Nanobody designs against a helix-turn-helix transcriptional regulator

Target, a helix-turn-helix transcriptional regulator from Bacillales (possibly a single domain of it): MMNEYCDAVIKNSTRHLSPVVKKAVDYIHLHLDHSLSLNEIAAILHVNSSHLSRKFKQDMNMTIIDYINQRRVEEAKLYLQRGNISITEIAFMVGFNDLNYFTRVFKKFTSFTPSQYMKSEQDI

Starting nanobody, numbered sequentially along the chain: QVKLQESGGGLVQPGESLTLSCAVSVRINDYYFLGWYRQAPGKQREMVASIDSDGSPLYLDSVKGRFTVSRDNTKNTVKLQMNSLKPEDTAIYYCNAIDTSDAGGENYWGQGTQVTVSS

Predicted structure:
Amino acid sequence: MMNEYCDAVIKNSTRHLSPVVKKAVDYIHLHLDHSLSLNEIAAILHVNSSHLSRKFKQDMNMTIIDYINQRRVEEAKLYLQRGNISITEIAFMVGFNDLNYFTRVFKKFTSFTPSQYMKSEQDI
Amino acid sequence: QVKLQESGGGLVQPGESLTLSCAVSVRINDYYFLGWYRQAPGKQREMVASIDSDGSPLYLDSVKGRFTVSRDNTKNTVKLQMNSLKPEDTAIYYCNAIDTSDAGGENYWGQGTQVTVSS
């Protein structure tokens, strides 16, 4: 049984990451609802932003921005399932500065717009 | 530091067309989400049209079928073709770019160009 058991699969993925990428992932998770930029994260980690960008893409197989936004989309799903918070408010709560951009990113990662996703959950 | 310069605004009669153009000071690539907003006197700024890096557009319902947004990455330009203009389209039109290489998007705005449709 080579299937992934729990936390070990996720932690094994992070174990193969360079130290700077591990630190970036930890920082992102702690500050997900705050303003996050490549330059700010690189400054906090005392590294060049181009270096961080390349190492992150290399180790994670996605850009640091895509990673942040993917995590934010996962959080947005939880709010959409409740159905009592406007899509605009949810976008800002999870860290987006523009509803139009949030909608595009949400569709990129889920294949649904936030409105479509909310309708699929309206029996809640 | 992204700079945006709009052009093509003016005074027109109802039913006429205008093309707005926006020059972007940096190479627009897969990290740029682009669009047009407008602000009429006494109203809040509203999104009119946006266009993703793959060319997918999104429009305000009241302009669908009349307005077309496009981007030309080789010329670093974003355009808004406005057909069948109505007095209700009178506003200052702003070019917008969101640099998506930073999470949450960093917004850049042009100075705006006036579009006036006489009644």
């Amino acid at each position: 049984m080579m299937n992934e058991y729990c936390d070990a699969v996720i932690k094994n993925s992070t174990r193969h990451l360079s130290p700077v990428v591990k630190k970036a992932v930890d920082y992102i998770h702690l500050h997900l609802d705050h303003s996050l930029s490549l330059n700010e994260i690189a400054a906090i980690l005392h590294v060049n932003s181009s270096h961080l960008s390349r190492k992150f893409k290399q180790d994670m197989n996605m850009t640091i921005i895509d990673y942040i936004n993917q995590r934010r989309v996962e959080e947005a799903k939880l709010y959409l399932q409740r159905g009592n918070i406007s899509i605009t408010e949810i976008a800002f709560m999870v860290g987006f500065n523009d509803l139009n951009y949030f909608t595009r990113v949400f569709k990129k990662f889920t294949s649904f717009t936030p409105s479509q996703y909310m309708k699929s959950e309206q029996d809640i | 530091q992204v700079k945006l310069q709009e052009s093509g605004g003016g005074l027109v009669q109802p039913g006429e067309s205008l093309t707005l153009s926006c020059a972007v000071s940096v190479r627009i690539n897969d990290y740029y989400f682009l669009g047009w907003y407008r602000q009429a006197p006494g109203k809040q700024r509203e999104m009119v049209a946006s266009i993703d890096s793959d060319g997918s557009p999104l429009y305000l319902d009241s302009v669908k079928g009349r307005f077309t947004v496009s981007r030309d990455n080789t010329k670093n330009t974003v355009k808004l073709q406005m057909n069948s203009l109505k007095p209700e389209d009178t506003a200052i039109y702003y070019c917008n770019a969101i640099d998506t290489s930073d999470a949450g998007g960093e917004n850049y705005w042009g100075q705006g160009t006036q579009v006036t449709v006489s009644s």

All structures and binding effects described here were computed, and none was measured.

Design 1. F33S was predicted to loosen the binder's hold on the target relative to the starting sequence. In CDR1, F33 had rested against Y101 and R104 on a target helix, and with serine the complex could not be placed reliably. A phenyl ring offers a broad surface to a tyrosine and to the long arm of an arginine, which a short polar serine probably could not replace. The starting sequence remained the parent.

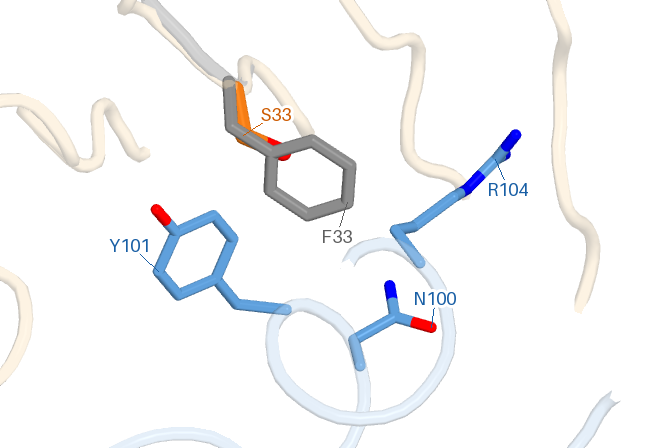
F33S laid onto the earlier pose near target N100, Y101 and R104, with the old side chain gray, the new one orange and target residues blue. The close-ups each come from a single predicted structure, whose polar contacts are dashed; the text counts only contacts that most of the models share.

Design 2. For L58D+I98V+S101A, the computed binding verdict was favorable. In CDR2, L58 had only grazed target R104, whereas D58 formed a salt bridge with target K107, an acid suiting this basic stretch of helix. In CDR3, V98 kept the isoleucine's contact with target Y101. Binder S101 had brushed target L38 and I65, and A101 made a main-chain hydrogen bond with the backbone of that leucine. Binder Y37 also settled against target N100, and binder N107 against target D98. No swap could be credited individually, and all three entered the parent sequence.

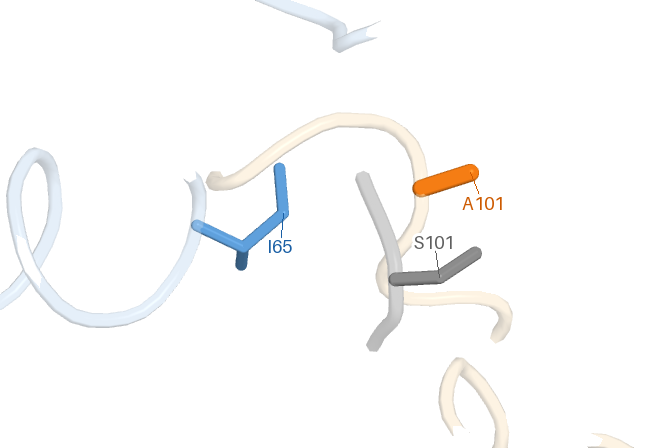
S101A in the binder, shown with target I65.

Design 3. Relative to the new parent sequence, F33S seemed in the prediction to strongly disfavor complex formation. The phenylalanine had again lain against target Y101 and R104, and serine again left the binding position uncertain. The contacts gained in design 2 apparently could not compensate, and the swap was dropped.

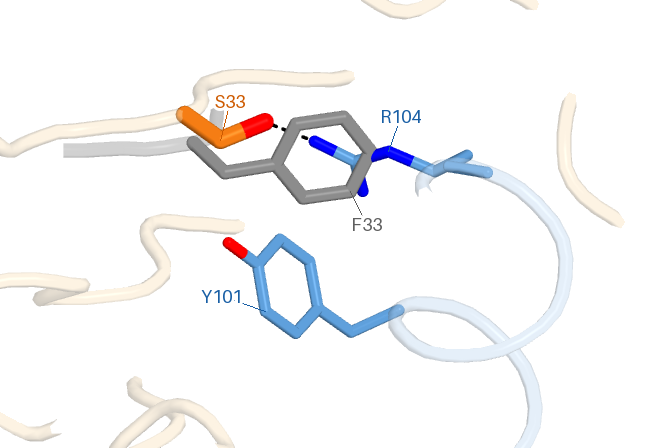
F33S in the binder, beside target Y101 and R104.

Design 4. E106K left the modelled hold on the target tighter than that of the parent sequence. Neither glutamate nor lysine at this CDR3 position touched the target consistently, so the contacts did not explain the gain. Reversing the charge may have altered the loop's preferred shape or its longer-range electrostatics. K106 was carried forward.

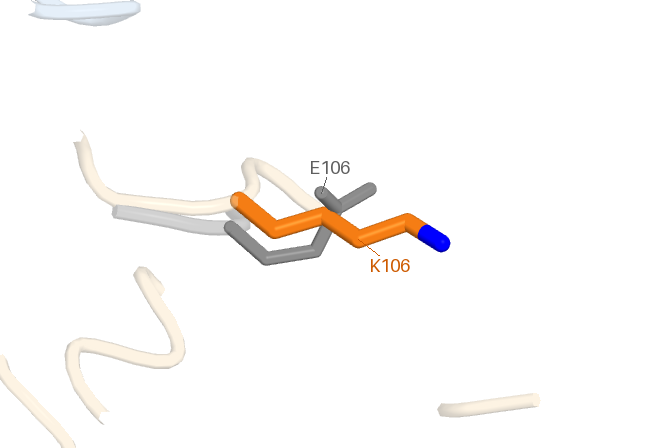
E106K in the binder, with no target residue close enough to be drawn.

Design 5. Looking at S50V+D54E+T100V, the predicted verdict on binding was unfavorable. In CDR2, S50 had lacked a stable partner and V50 leaned on target R104, while position 54 made no lasting contact as either acid. In CDR3, V100 lay against target Y101 just as the similarly shaped threonine had. The contacts gave no reason for the decline, and the added packing did not translate into a better design. The parent sequence was kept.

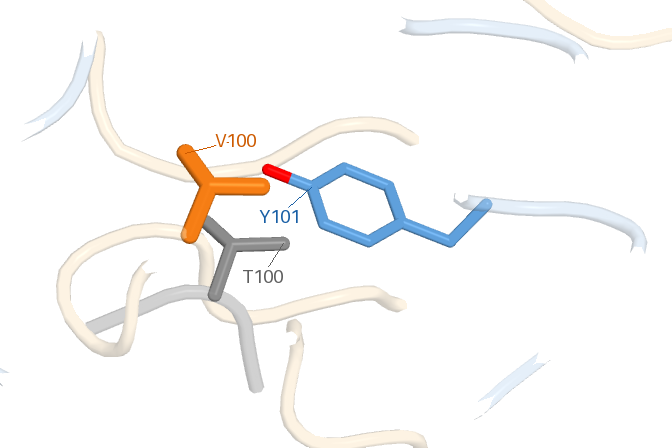
T100V in the binder, next to target Y101.

Design 6. Compared with the parent sequence, F33Y+D102N was predicted to weigh heavily against complex formation. Y33 still met target Y101 and R104, and in CDR3, N102 preserved the aspartate's hydrogen bond to S35 in a target loop. Binder framework residue M47, however, lost its contact with target N100. These modest differences hardly accounted for so large a drop. The extra hydroxyl at 33 or the missing charge at 102 could have been responsible, and neither swap was retained.

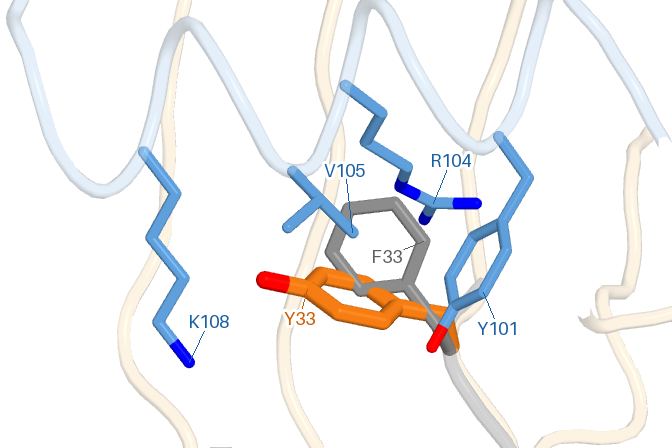
F33Y with the old binder laid onto the new pose, near target Y101, R104, V105 and K108.

Design 7. F33P+S53G+A101S tightened the computed hold on the target over the parent sequence. P33 only skimmed target Y101 and R104, where phenylalanine had packed. Binder position 53, in CDR2, had no stable contact before or after. The restored S101 stayed lightly against target L36, S37 and L38 but no longer reached target I65.

The larger changes came elsewhere in CDR1. Binder Y31 now hydrogen-bonded to target S53 and lay against target I65, and the backbone of binder L34 bonded to target R104. Contacts from binder M47 to target N100 and from binder N107 to target D98 disappeared. Proline restricts the backbone and may have arranged CDR1 so that its neighbors engaged, something serine at 33 would not be expected to do. The flexible G53 or S101 could also have contributed. All three swaps joined the parent sequence.

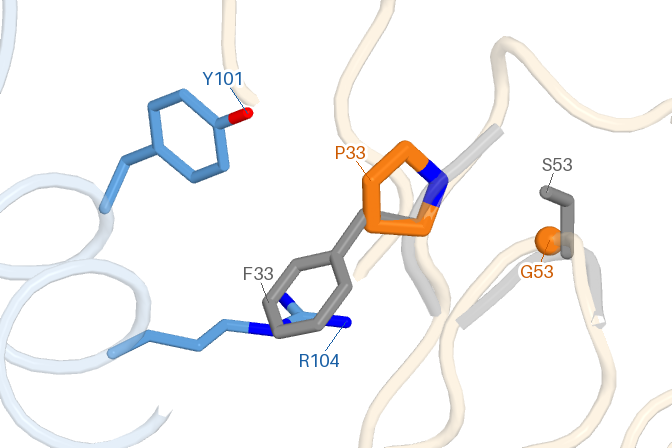
F33P and S53G with the old binder laid onto the new pose, near target Y101 and R104.

Design 8. For P33L+G105D, the modelled binding verdict was strongly unfavorable. P33 had sat lightly by target Y101 and R104, and the backbone of G105, in CDR3, had hydrogen-bonded to N97 in a target loop. The variant had no dependable binding position. Leucine would release the proline's constraint, while aspartate would add bulk and charge where the main chain approached the target closely. Either could have done the damage, and both were discarded.

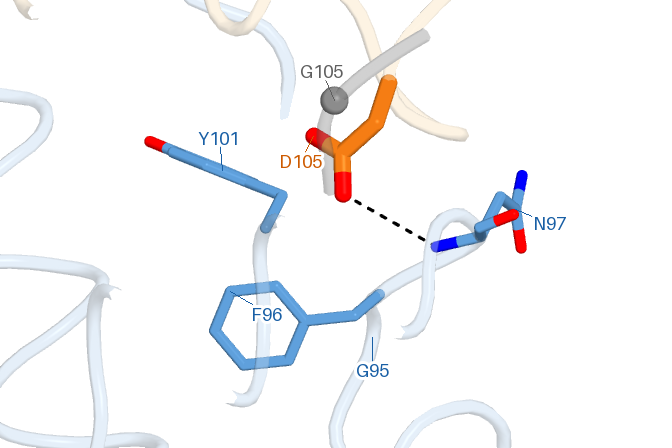
G105D in the binder, with target G95, F96, N97 and Y101.

Design 9. Against the parent sequence, Y59N+D102I+G105K appeared in the computation to sharply disfavor the complex. Y59, in CDR2, had only a glancing contact with target K107. D102 had hydrogen-bonded to target S35 and N97 and to the backbone of target L36, and G105 had bonded to target N97. No reliable arrangement emerged after the swaps. Isoleucine cannot reproduce the aspartate's side-chain hydrogen bonds. Designs with either charge at 105 had now fared badly, hinting at a need for glycine's small size or flexibility, although neither tested that position alone. The parent sequence stood.

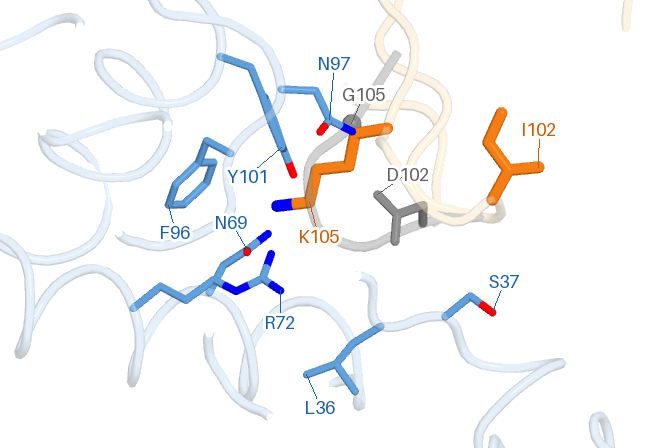
G105K and D102I laid onto the earlier pose, among target L36, S37, N69, R72, F96, N97 and Y101.

Design 10. D58N+N107A was predicted to give a firmer hold on the target than the parent sequence. D58 had lain against target K107 in a salt bridge, and N58 had no persistent partner. In CDR3, N107 had been hydrogen-bonding to target D98, whereas A107 simply rested against it. The design thus improved while giving up polar contacts, which the contacts alone could not explain. Exposed polar pairs compete with water and may have been worth little here. Both swaps passed into the parent sequence.

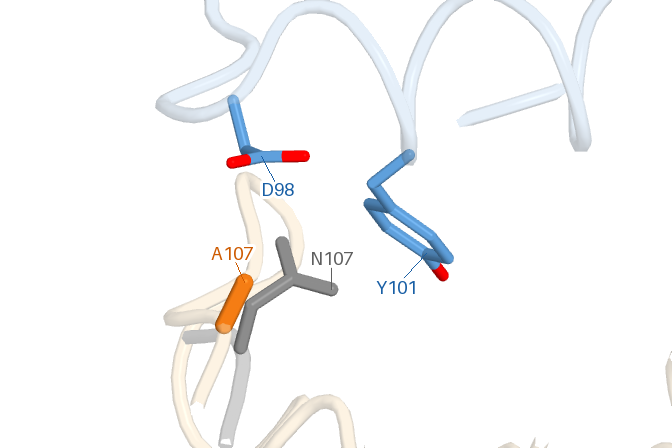
N107A in the binder, near target D98 and Y101.

Design 11. Looking at D102P+A103L, the predicted binding verdict was decidedly unfavorable. D102 had linked target S35, L36 and N97. Its CDR3 neighbor A103 had paired backbones with target L36, bonded through its main chain to target N69, and nestled against target I65 and I68. The variant could not be positioned with confidence. Proline lacks both the carboxylate and a backbone NH, and leucine may have been too large for the space that alanine filled. Neither was kept.

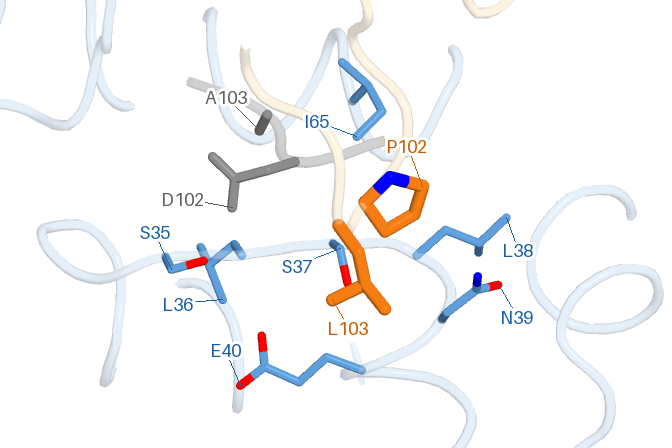
D102P and A103L laid onto the earlier pose, with target S35, L36, S37, L38, N39, E40 and I65.

Design 12. Relative to the parent sequence, P33F+A107N was computed to make complex formation much less favorable. F33 pressed more fully on target Y101 and R104 than proline had, and N107 hydrogen-bonded to target D98 and the backbone of target N97. The main chains of binder A103 and G104 gained bonds to target R72 and N69, respectively. Yet binder Y31 let go of target S53 and I65, and binder L34 lost its bond to target R104. Those CDR1 contacts may have mattered more than the additions. The parent sequence was unchanged.

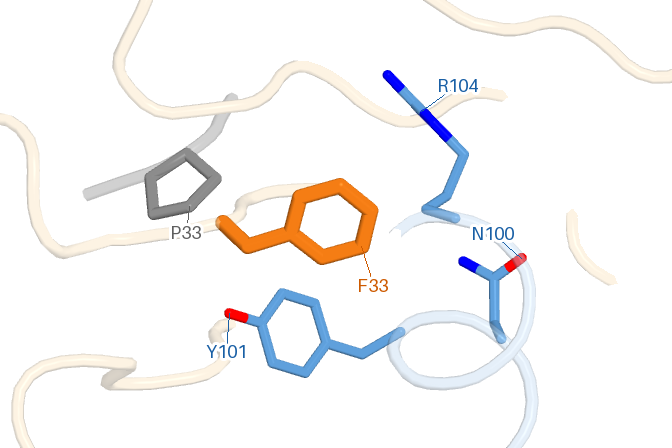
P33F in the binder, beside target N100, Y101 and R104.

Design 13. P33F+N58D+S101A left the predicted hold on the target far looser than the parent sequence's. F33 spread across target N100, Y101 and R104, but D58 did not recover its salt bridge. Binder A101 made only faint contacts, shifting from target L36 toward I65. The contacts of binder Y31 and L34 vanished again, consistent with a CDR1 arrangement that depended on proline. None of the swaps was carried forward.

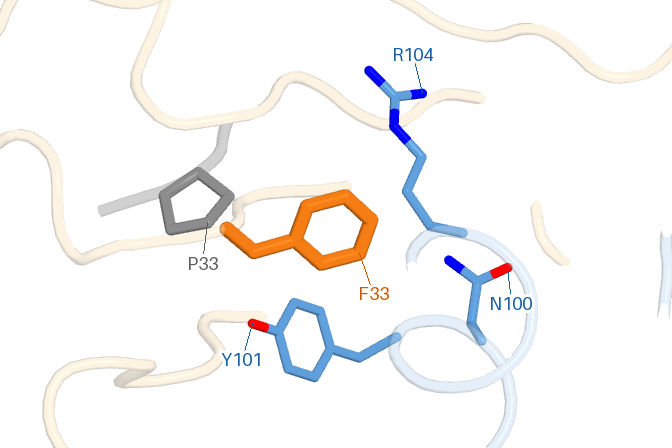
P33F in the binder, shown with target N100, Y101 and R104.

Design 14. For P33F+S101A+A107N, the computed verdict on binding was very unfavorable. F33 lay on target Y101 and R104, binder A101 brushed target S37, L38 and I65, and N107 hydrogen-bonded to target D98. Binder D102 gained contact with target S37, and the extra A103 and G104 bonds of design 12 returned. However, binder L34, M47 and S50 all lost touch with target R104. A loosened grip around that arginine was a plausible cause, and the parent sequence was retained.

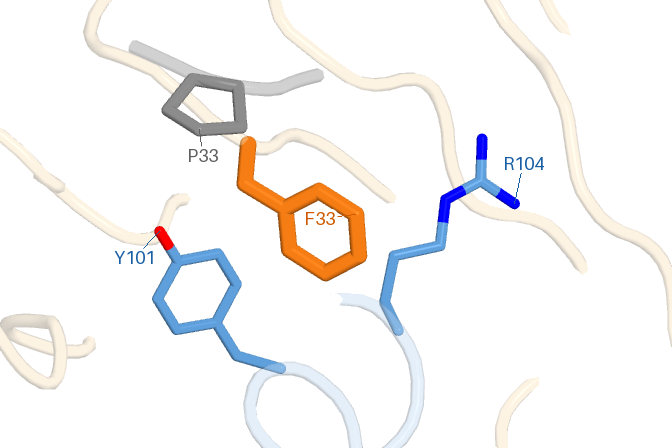
P33F in the binder, next to target Y101 and R104.

Design 15. Compared with the parent sequence, Y31F+P33F+A107N seemed in the model to greatly disfavor the complex. Y31 had lain against target L38 and I65 and hydrogen-bonded to target S53. F31, lacking the hydroxyl, held no stable contact at all. F33 packed only against target Y101, and N107 traded alanine's contact with target D98 for a bond to the backbone of target N97. Binder L34, M47 and S50 again released target R104. The hydroxyl may have anchored the ring at 31, but P33F had accompanied similar losses with tyrosine present. The swaps were set aside.

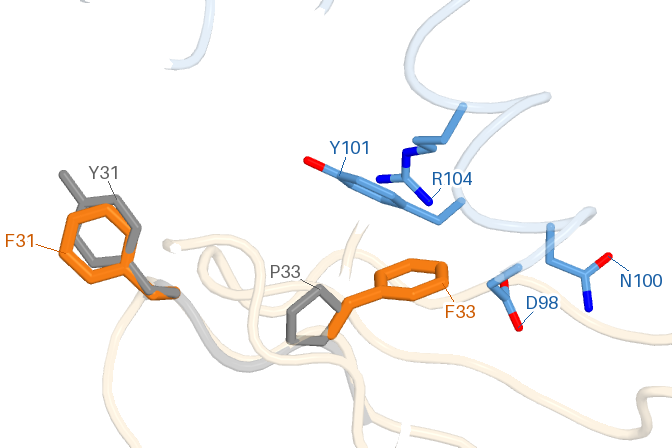
P33F and Y31F with the old binder laid onto the new pose, near target D98, N100, Y101 and R104.

Design 16. S101A+A107N greatly loosened the modelled hold on the target versus the parent sequence. Binder A101 grazed target L36, S37 and L38 just as serine had, and N107 replaced alanine's packing on target D98 with a hydrogen bond. So little change at the interface did not explain the drop. Since P33 was intact, the result suggested that at least one of these CDR3 positions mattered in its own right. Neither swap was adopted.

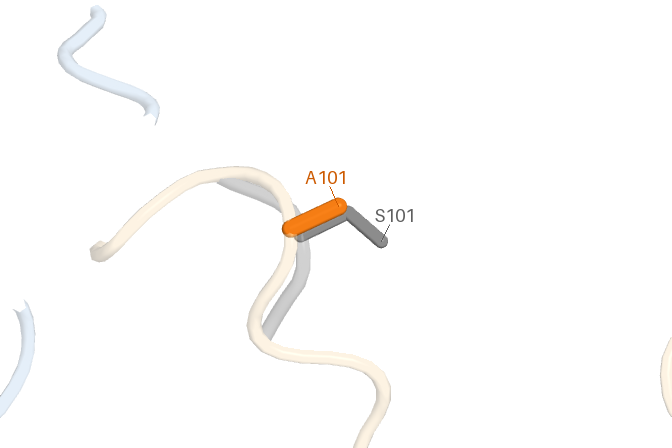
S101A in the binder, with no target residue near enough to be drawn.

Design 17. Looking at P33F+S101A, the predicted binding verdict was markedly unfavorable. F33 covered target N100, Y101 and R104, while binder A101 withdrew from target L36, S37 and L38 and only skimmed target I65. Binder Y31 lost target S53 and I65, and binder L34 lost target R104. Every return to F33 had cost the L34 bond, though always alongside other swaps. The parent sequence stayed in place.

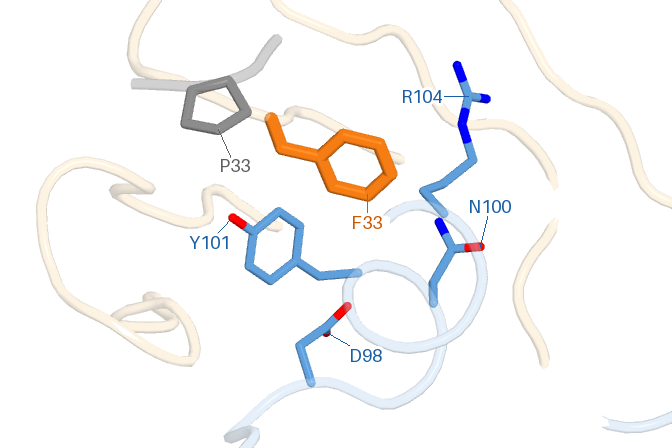
P33F in the binder, with target D98, N100, Y101 and R104.

The best overall was design 10, which carried F33P+S53G+L58N+I98V+E106K+N107A relative to the start. It was predicted to bind far better than the starting nanobody, with a confidently modelled interface.

Final sequence: QVKLQESGGGLVQPGESLTLSCAVSVRINDYYPLGWYRQAPGKQREMVASIDGDGSPNYLDSVKGRFTVSRDNTKNTVKLQMNSLKPEDTAIYYCNAVDTSDAGGKAYWGQGTQVTVSS

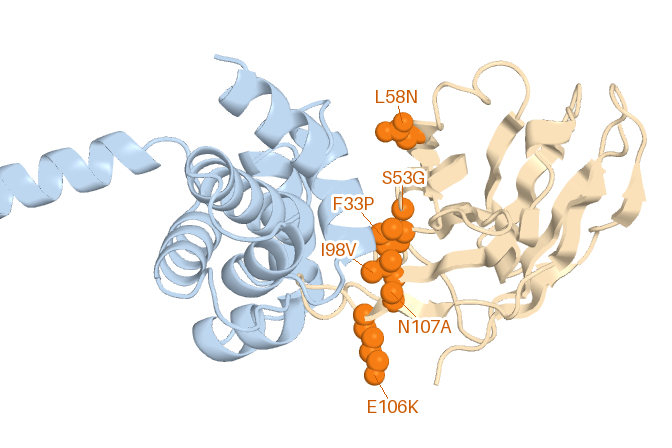
The whole final complex, with the target pale blue, the binder pale orange and side chains that differ from the start as orange spheres.

For this target, the predictions favored a CDR3 running close along the loops around target S35, L36, N97 and D98. Binder D102 supplied a hydrogen-bonding acid, the small A103 fitted against target I65 and I68, and G104 and G105 presented their backbones to target N97. Serine at binder 101 and alanine at 107 were preferred as a pair, and lysine at 106 helped without a stable contact.

On the helix bearing target Y101 and R104, the predictions favored compact side chains, binder V98 and T100, against the tyrosine. Binder M47, S50 and the L34 backbone surrounded the arginine, binder Y37 met target N100, and the acidic binder D52 formed salt bridges with target R104 and K108. In CDR1, the favored combination was proline at 33 and tyrosine at 31, whose ring met target L38 and I65 while its hydroxyl reached target S53.

The predictions argued against serine at binder 33, the only harmful swap tested alone. From combined swaps, they also cautioned against restoring phenylalanine there, replacing D102, or enlarging A103 or G105. Extra hydrogen bonds or packing did not predict tighter binding when they came at the expense of the contacts made by binder Y31 or those around target R104.